# Reading an antibody interface on an elongation factor-like protein

An aspartate sits on a strand at the target site, its negative charge close to a hydrophobic patch of leucine and phenylalanine. The target is a translation elongation factor-like protein from Chloroflexota, possibly a single domain of it, and the binder is an antibody Fv. All structures and binding effects described here come from computational prediction, not from measurement at the bench.

Target sequence: MTNGERIGEVTHYYNKISVAVVKLSQDLKVGDSVHFLGRHTDLQQEITSMQIEHQSVTEVTAGDEVAIKVKQRVRRGDSVFKLTEE

Starting Fv: VH: QVQLVQSGAEVKKPGASVKVSCKASGYTFTSLFISWVRQAPGQGLEWMGVILPPDLTYYAQKLQGRVTMTTDTSTSTAYMELRSLRSDDTAVYYCARRSSFYLSVWGQGTTVTVSS VL: DIQMTQSPSSLSASVGDRVTITCRASEDVSIYLSWYQQKPGKAPKLLIYANSKLQTGVPSRFSGSGSGTDFTLTISSLQPEDFATYYCQQAAQGLTFGQGTKLEIK

Modelled complex:
């Protein structure tokens, strides 16, 4: 059993508003738990808000870039995993 | 069933290095993280870092510069190397399968003793 | 780093007692808190993950509660096999263990 699907990669981080842009390879919705992991990042959080082109969304399908509010700095190239229930 | 089997006990002198192995079975080795945790005699648990096979790592800040975690995916084995050993590195070293935010399966532990 | 502080450091209790152990995080860790049991000479064993979810095979007398920074492990009716050391662990940012709580027979 995997501990989560790899669902994307961080492509940009906006420090002043604490937002990560993530290119998704899997679907994502508000309320999902995600794990950002990279050389300088080991961060787990729930998705509390997402935006596409400055519009709030509650679900995003694979293939999109999405802006996600993050609790800590993340880095370009960090992997993003979604926790899946057993 | 998932198992993590670690290499045997080690005795080292200060300044030496130690490399502990952790062989995984019962799951797809590259699909889950491996964390390393140590426990000095009579003390609590101290997290050392994590690796997603083959080589995506994050190390605890206290150990930056002294620890290297690696894997050999052909043998489903994780390794932890700790360099420049000091007497306060004496501990039992555990590998554990990390499921996102919890450590679901643990190895049996490897005692490393660092003494003059 | 997020620091985890357990209370008490040790306690004595009798079989059948209700036991509570607390864990405080220095920062909000949401639900990313787990509890482990460790017996002497053995690796730790996961009891509770995601604050309150029981790991498979763990008896229902164990429960977890709390949120954010304050968390509690409860054993509703202590059994002989429950005498051990208990650790909390956060995973919101890296992993950090509490210092442990030793539960001894009275």

HC and LC denote the binder's heavy and light chains, each numbered sequentially rather than by an antibody scheme. Each candidate is built from, and compared with, the best design so far, called the reference.

## 1. HC p.Leu52Ile

HC Leu52, in CDR-H2, rests against target Phe81. Checked in silico, p.Leu52Ile looks like a wash, and the reference stays.

Isoleucine keeps Phe81 and adds target Leu37, while HC Leu32 loses target Thr2 and Asn3 and HC Phe33 loses target His35. Either aliphatic shape seems to suit this hydrophobic patch.

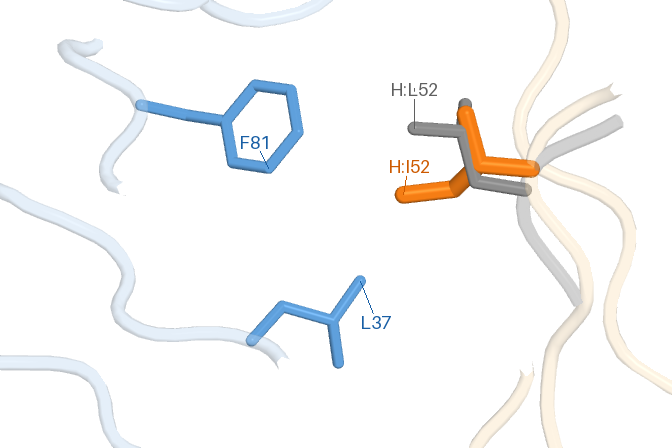
HC p.Leu52Ile beside target Leu37 and Phe81, with the old side chain gray, the new one orange and target residues blue. Throughout, dashed lines are the polar contacts of just the one model drawn; the text counts only contacts that most of the models share.

## 2. HC p.Tyr58Leu

HC Tyr58, also in CDR-H2, lies across target His40, Thr41 and Asp42. The predicted affinity of the p.Tyr58Leu variant is on par with the reference, so the change is not kept.

Leucine holds His40 and Asp42 and trades Thr41 for Arg39, while HC Leu32 again loses Thr2 and Asn3. In this background, a smaller side chain apparently covers the surface adequately.

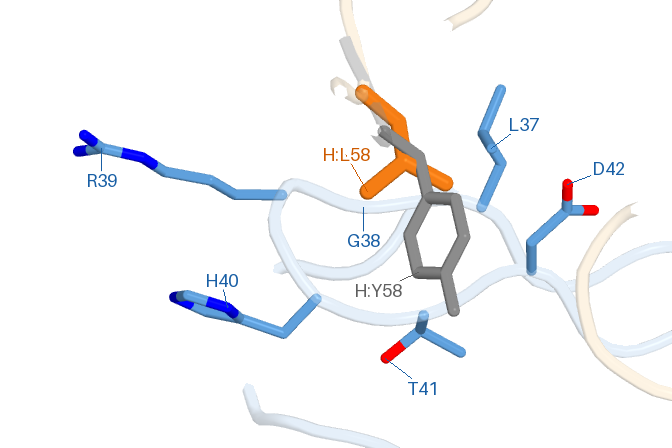
HC p.Tyr58Leu alongside target Arg39, His40, Thr41 and Asp42.

## 3. HC p.Leu32Tyr

HC Leu32, in CDR-H1, meets the target's N-terminal Met1, Thr2 and Asn3. The prediction is that p.Leu32Tyr probably leaves the binder gripping more tightly, and this candidate becomes the reference.

Tyrosine touches only Thr2, so the contacts do not explain the gain. A ring with a hydroxyl may suit this fairly polar terminus better than leucine does.

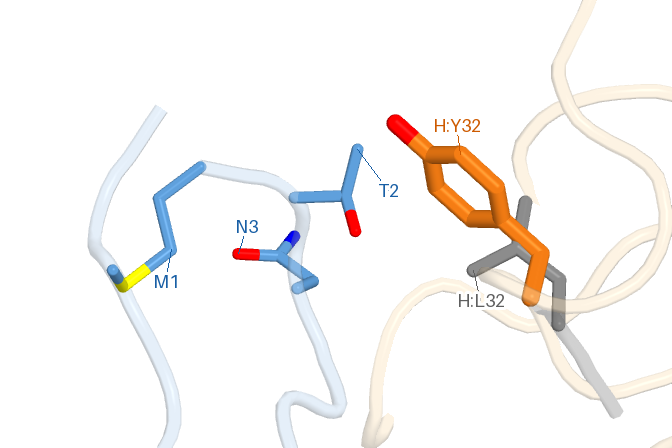
HC p.Leu32Tyr near target Met1, Thr2 and Asn3.

## 4. HC p.Ser100His

HC Ser100, in CDR-H3, hydrogen-bonds through its backbone to target Gln44. With p.Ser100His in place, the reference is expected to be outperformed as a binder, so the change is carried forward.

The backbone now bonds to target Asn3, and the histidine leans on target Leu83. Its ring plausibly fills space that serine leaves empty, while remaining polar enough for these mixed surroundings.

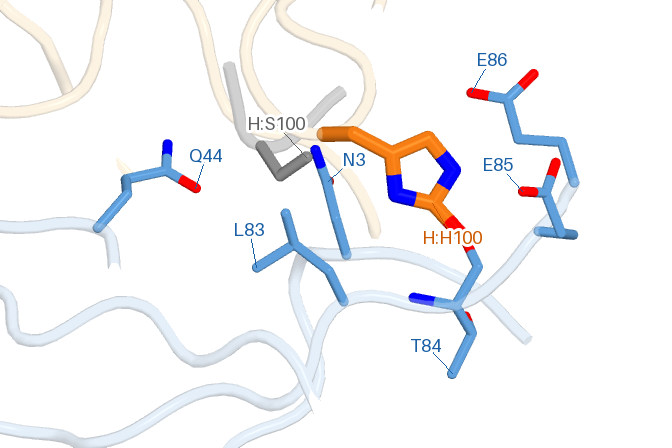
HC p.Ser100His among target Asn3, Gln44 and Leu83.

## 5. LC p.Gly94Phe

LC Gly94, in CDR-L3, makes a backbone-to-backbone hydrogen bond with target Asp42. Carrying p.Gly94Phe, the modelled complex appears far less stable than the reference, and the candidate is dropped.

The bond survives, and the ring reaches target His40, Thr41 and Asp42. However, HC Tyr58 loses Thr41 and Asp42, and LC Ser30 loses its hydrogen bond to target Glu46. New contacts at both ends of the target chain evidently do not compensate. The ring probably competes for space that Tyr58 already uses.

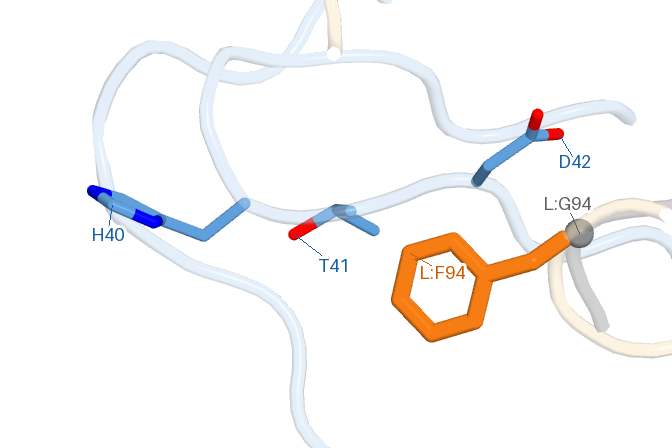
LC p.Gly94Phe next to target His40, Thr41 and Asp42.

## 6. LC p.Tyr32Asp

LC Tyr32, in CDR-L1, covers target Ser33, Gln44, Gln45 and Glu46, hydrogen-bonding to Ser33, Glu46 and the backbone of Gln45 and Glu46. Checked in silico, p.Tyr32Asp looks like a major downgrade in binding, and tyrosine stays.

Aspartate only grazes Gln44. LC Ala91 gains a backbone bond to Gln44, but LC Ser30 loses Glu46. The short side chain likely cannot replace the ring's reach, and its charge may be unwelcome near Glu46.

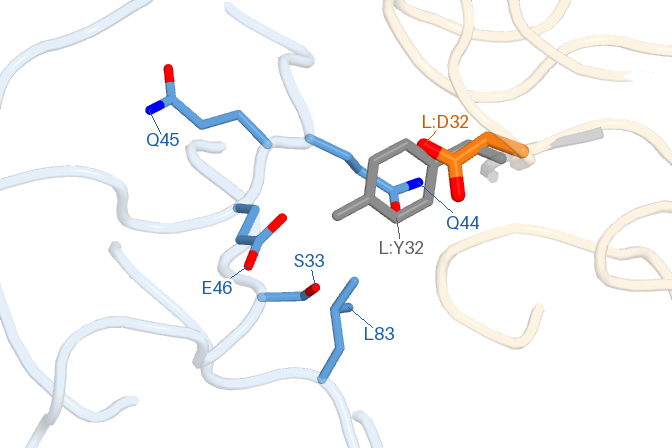
LC p.Tyr32Asp facing target Ser33, Gln44, Gln45 and Glu46.

## 7. HC p.Thr57Val

HC Thr57, in CDR-H2, makes only glancing contact with target Gly38 and Arg39. The computed affinity of the p.Thr57Val variant improves over the reference, which it now replaces.

Valine is just as peripheral, so the contacts offer no explanation. Exchanging a hydroxyl for a methyl might steady the segment between HC Leu56 and Tyr58, both of which meet the target.

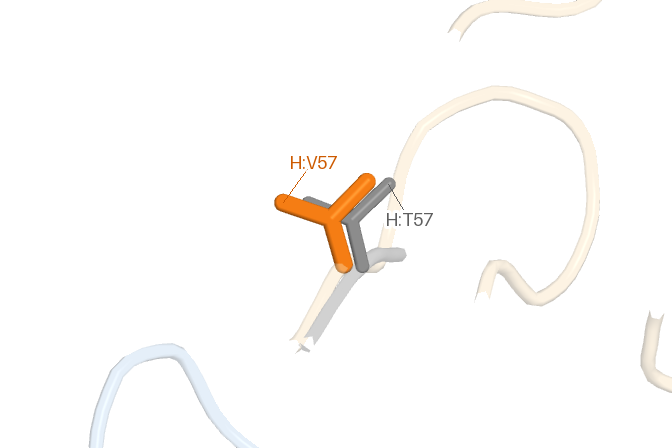
HC p.Thr57Val, with no target residue close enough to be drawn.

## 8. LC p.Gly94Phe with HC Val57 present

LC Gly94 still pairs with the backbone of target Asp42 in the updated reference. Here p.Gly94Phe probably leaves the binder holding the target far less tightly, according to the prediction, and glycine is retained.

Phenylalanine keeps the backbone bond and presses against Asp42. Other contacts shift around target Thr2, Asn3 and Gln44, and HC Tyr58 again loses Asp42. That recurring loss supports the inference that the ring crowds this corner.

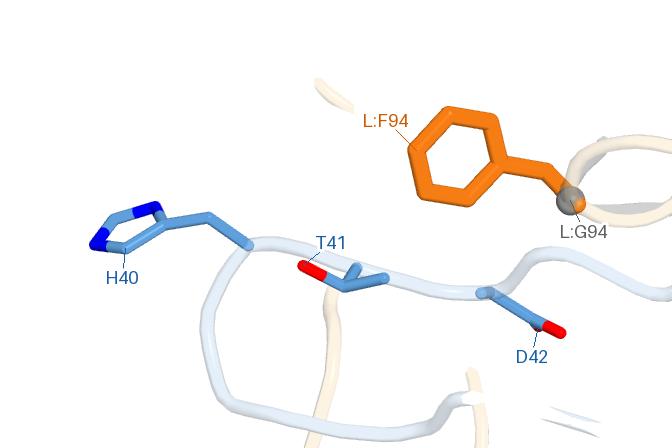
LC p.Gly94Phe in the HC Val57 background, beside target His40, Thr41 and Asp42.

## 9. LC p.Ala91Tyr

LC Ala91, in CDR-L3, just brushes target Gln44. If p.Ala91Tyr goes ahead, the reference is predicted to be much the better binder, so alanine stays.

Tyrosine has the same marginal contact, which leaves the drop unexplained. This position often lies near the junction of the two variable domains, where a large ring could disturb neighbouring loops.

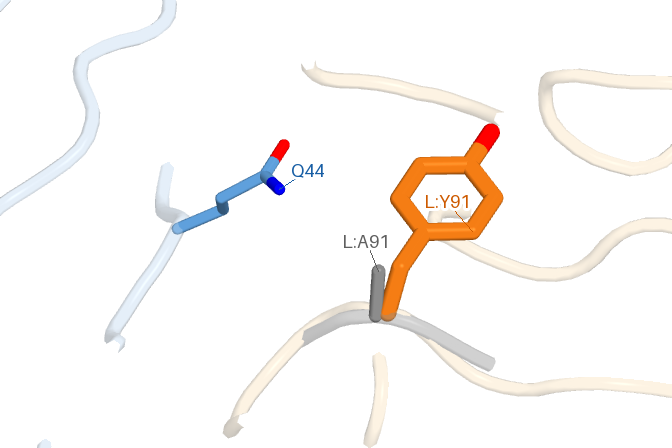
LC p.Ala91Tyr near target Gln44.

## 10. HC p.Tyr58Leu with HC Tyr32, Val57 and His100 present

HC Tyr58 continues to span target His40, Thr41 and Asp42. Carrying p.Tyr58Leu, the modelled complex appears less stable than the reference, and the change is set aside.

Leucine trades Thr41 for Arg39, just as in candidate 2, so the contacts do not say why a tie has become a loss. The broader ring may matter more in this background. A neutral result need not hold once other positions change.

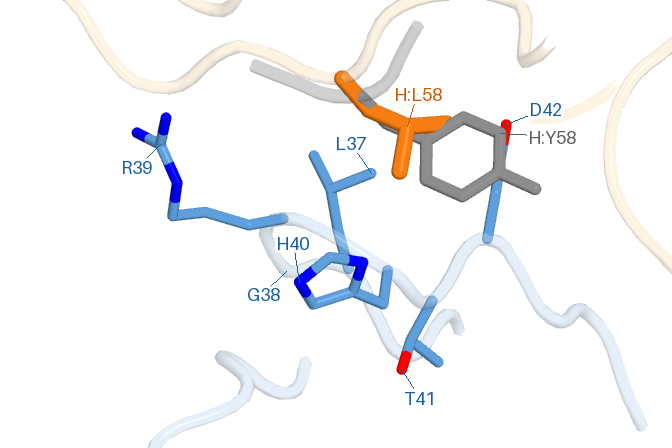
HC p.Tyr58Leu in the updated background, alongside target Arg39, His40, Thr41 and Asp42.

## 11. HC p.Leu52Glu

HC Leu52 now sits against target Gly4 and Phe81. Checked in silico, p.Leu52Glu looks like a downgrade in binding, and leucine remains.

Glutamate keeps only Phe81. HC Phe33 loses target Leu37, and CDR-H1 rearranges its contacts along the target's N-terminus. Since isoleucine is tolerated, the likely problem is a charge placed against a hydrophobic surface.

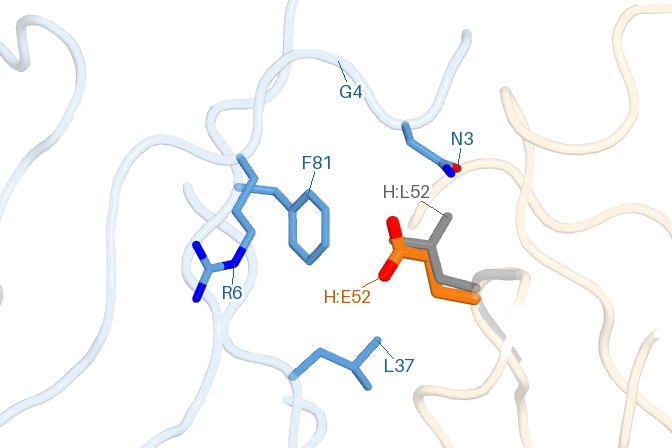
HC p.Leu52Glu near target Gly4, Leu37 and Phe81.

## 12. HC p.His100Ser

In the current reference, HC His100 nestles among target Asn3, His35, Phe81 and Leu83. It hydrogen-bonds to His35 and the Asn3 backbone, and its own backbone bonds to target Gln44. In silico, the p.His100Ser variant's affinity declines sharply, so histidine is kept.

Serine merely skims the N-terminus, Gln44 and Leu83, although LC Ala91 picks up a backbone bond to Gln44. This reversal agrees with candidate 4 and suggests that the site rewards both filling and hydrogen bonding.

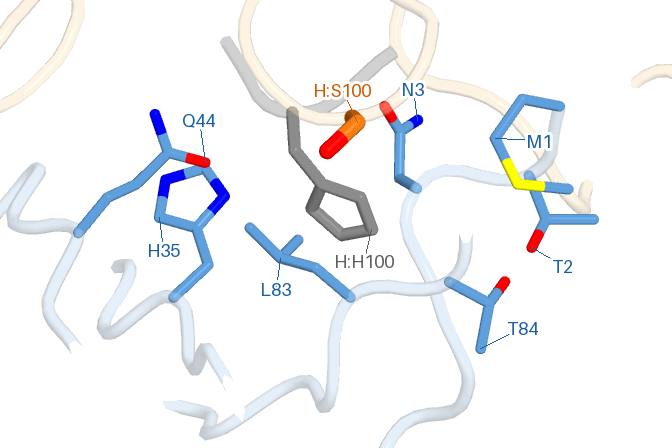
HC p.His100Ser among target Asn3, His35, Gln44 and Leu83.

## 13. HC p.Arg98Leu

HC Arg98, in CDR-H3, forms a salt bridge with target Asp42. By prediction, p.Arg98Leu probably leaves the binder attached far more weakly, and it is not adopted.

The variant cannot be placed reliably on the target, so there are no new contacts to interpret. Leucine cannot pair with a carboxylate, and losing that pairing plausibly removes an anchor.

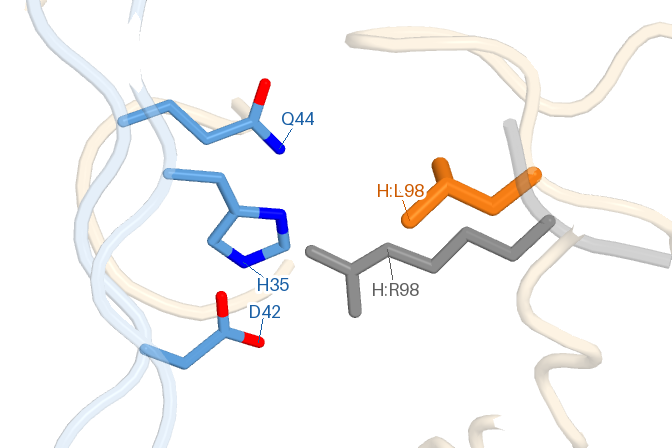
HC p.Arg98Leu with target His35, Asp42 and Gln44.

## 14. LC p.Tyr49Ser

LC Tyr49 is a framework residue that lightly touches target Glu85. With p.Tyr49Ser, the reference is expected to be roughly matched as a binder, and it stays unchanged.

Serine makes no consistent contact with the target. The ring seems to contribute little at this edge, in contrast to LC Tyr32.

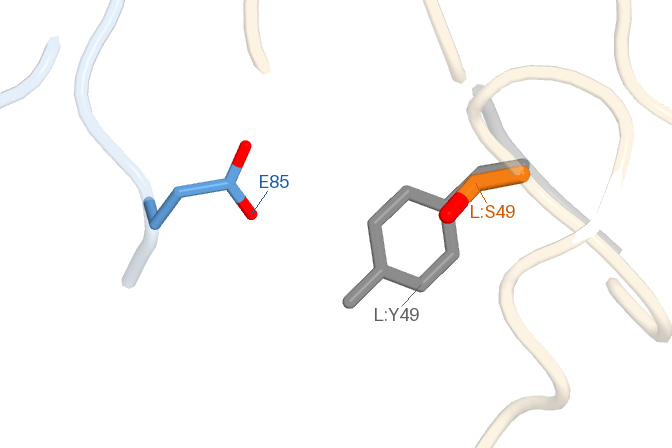
LC p.Tyr49Ser near target Glu85.

## 15. HC p.Arg98Asn

The change p.Arg98Asn puts a short, neutral amide where HC Arg98 pairs with target Asp42. Carrying it, the modelled complex appears far less stable than the reference, and arginine stays.

As with leucine, no trustworthy binding arrangement emerges. Polarity alone seems insufficient, which points to arginine's charge, its length or both.

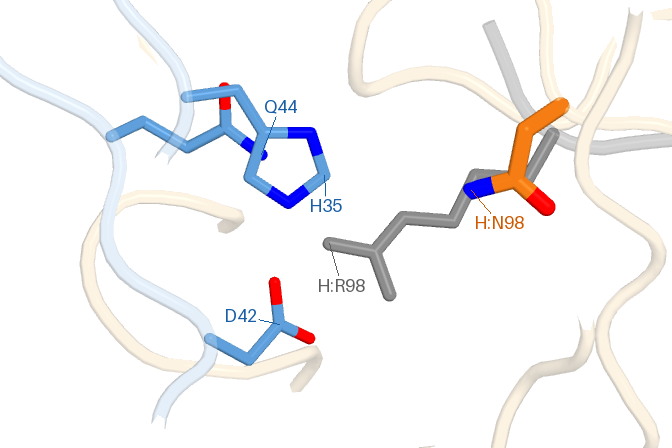
HC p.Arg98Asn laid onto the reference pose, with target His35, Asp42 and Gln44.

## What this target wants from a binder

The best design carries HC p.Leu32Tyr, p.Thr57Val and p.Ser100His, with the LC unchanged. It is predicted to bind far better than the starting Fv, and its interface is modelled with confidence.

Final Fv: VH: QVQLVQSGAEVKKPGASVKVSCKASGYTFTSYFISWVRQAPGQGLEWMGVILPPDLVYYAQKLQGRVTMTTDTSTSTAYMELRSLRSDDTAVYYCARRSHFYLSVWGQGTTVTVSS VL: DIQMTQSPSSLSASVGDRVTITCRASEDVSIYLSWYQQKPGKAPKLLIYANSKLQTGVPSRFSGSGSGTDFTLTISSLQPEDFATYYCQQAAQGLTFGQGTKLEIK

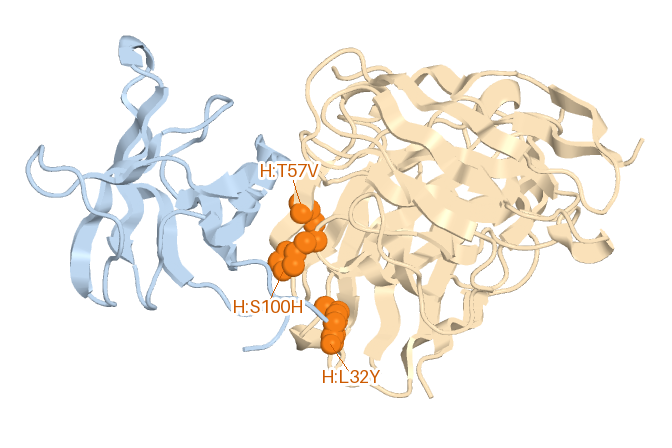
The whole final complex, with the target pale blue, the binder pale orange and the side chains that differ from the start as orange spheres.

The predictions favor an interface carried by HC Arg98, HC His100 and LC Tyr32. These supply a long, positive side chain for target Asp42, a hydrogen-bonding ring between target Asn3, His35, Phe81 and Leu83, and a polar aromatic over target Ser33 and Gln44 to Glu46.

Around them, the predictions favor leucine or isoleucine at HC 52 for the Leu37 and Phe81 patch, and tyrosine at HC 58 along His40 to Asp42. They also prefer HC Tyr32 and Val57, for less clear reasons. HC Phe33 and Leu56 complete the hydrophobic cover, and LC Asp28 and Lys53 form salt bridges with target Lys71 and Glu85, though none of these is tested by a change.

The changes predicted to cost binding, and so to be avoided, are removing the arginine at HC 98, shrinking HC His100, placing an acid at HC 52 or LC 32, and putting bulky rings in place of the small LC Ala91 and Gly94.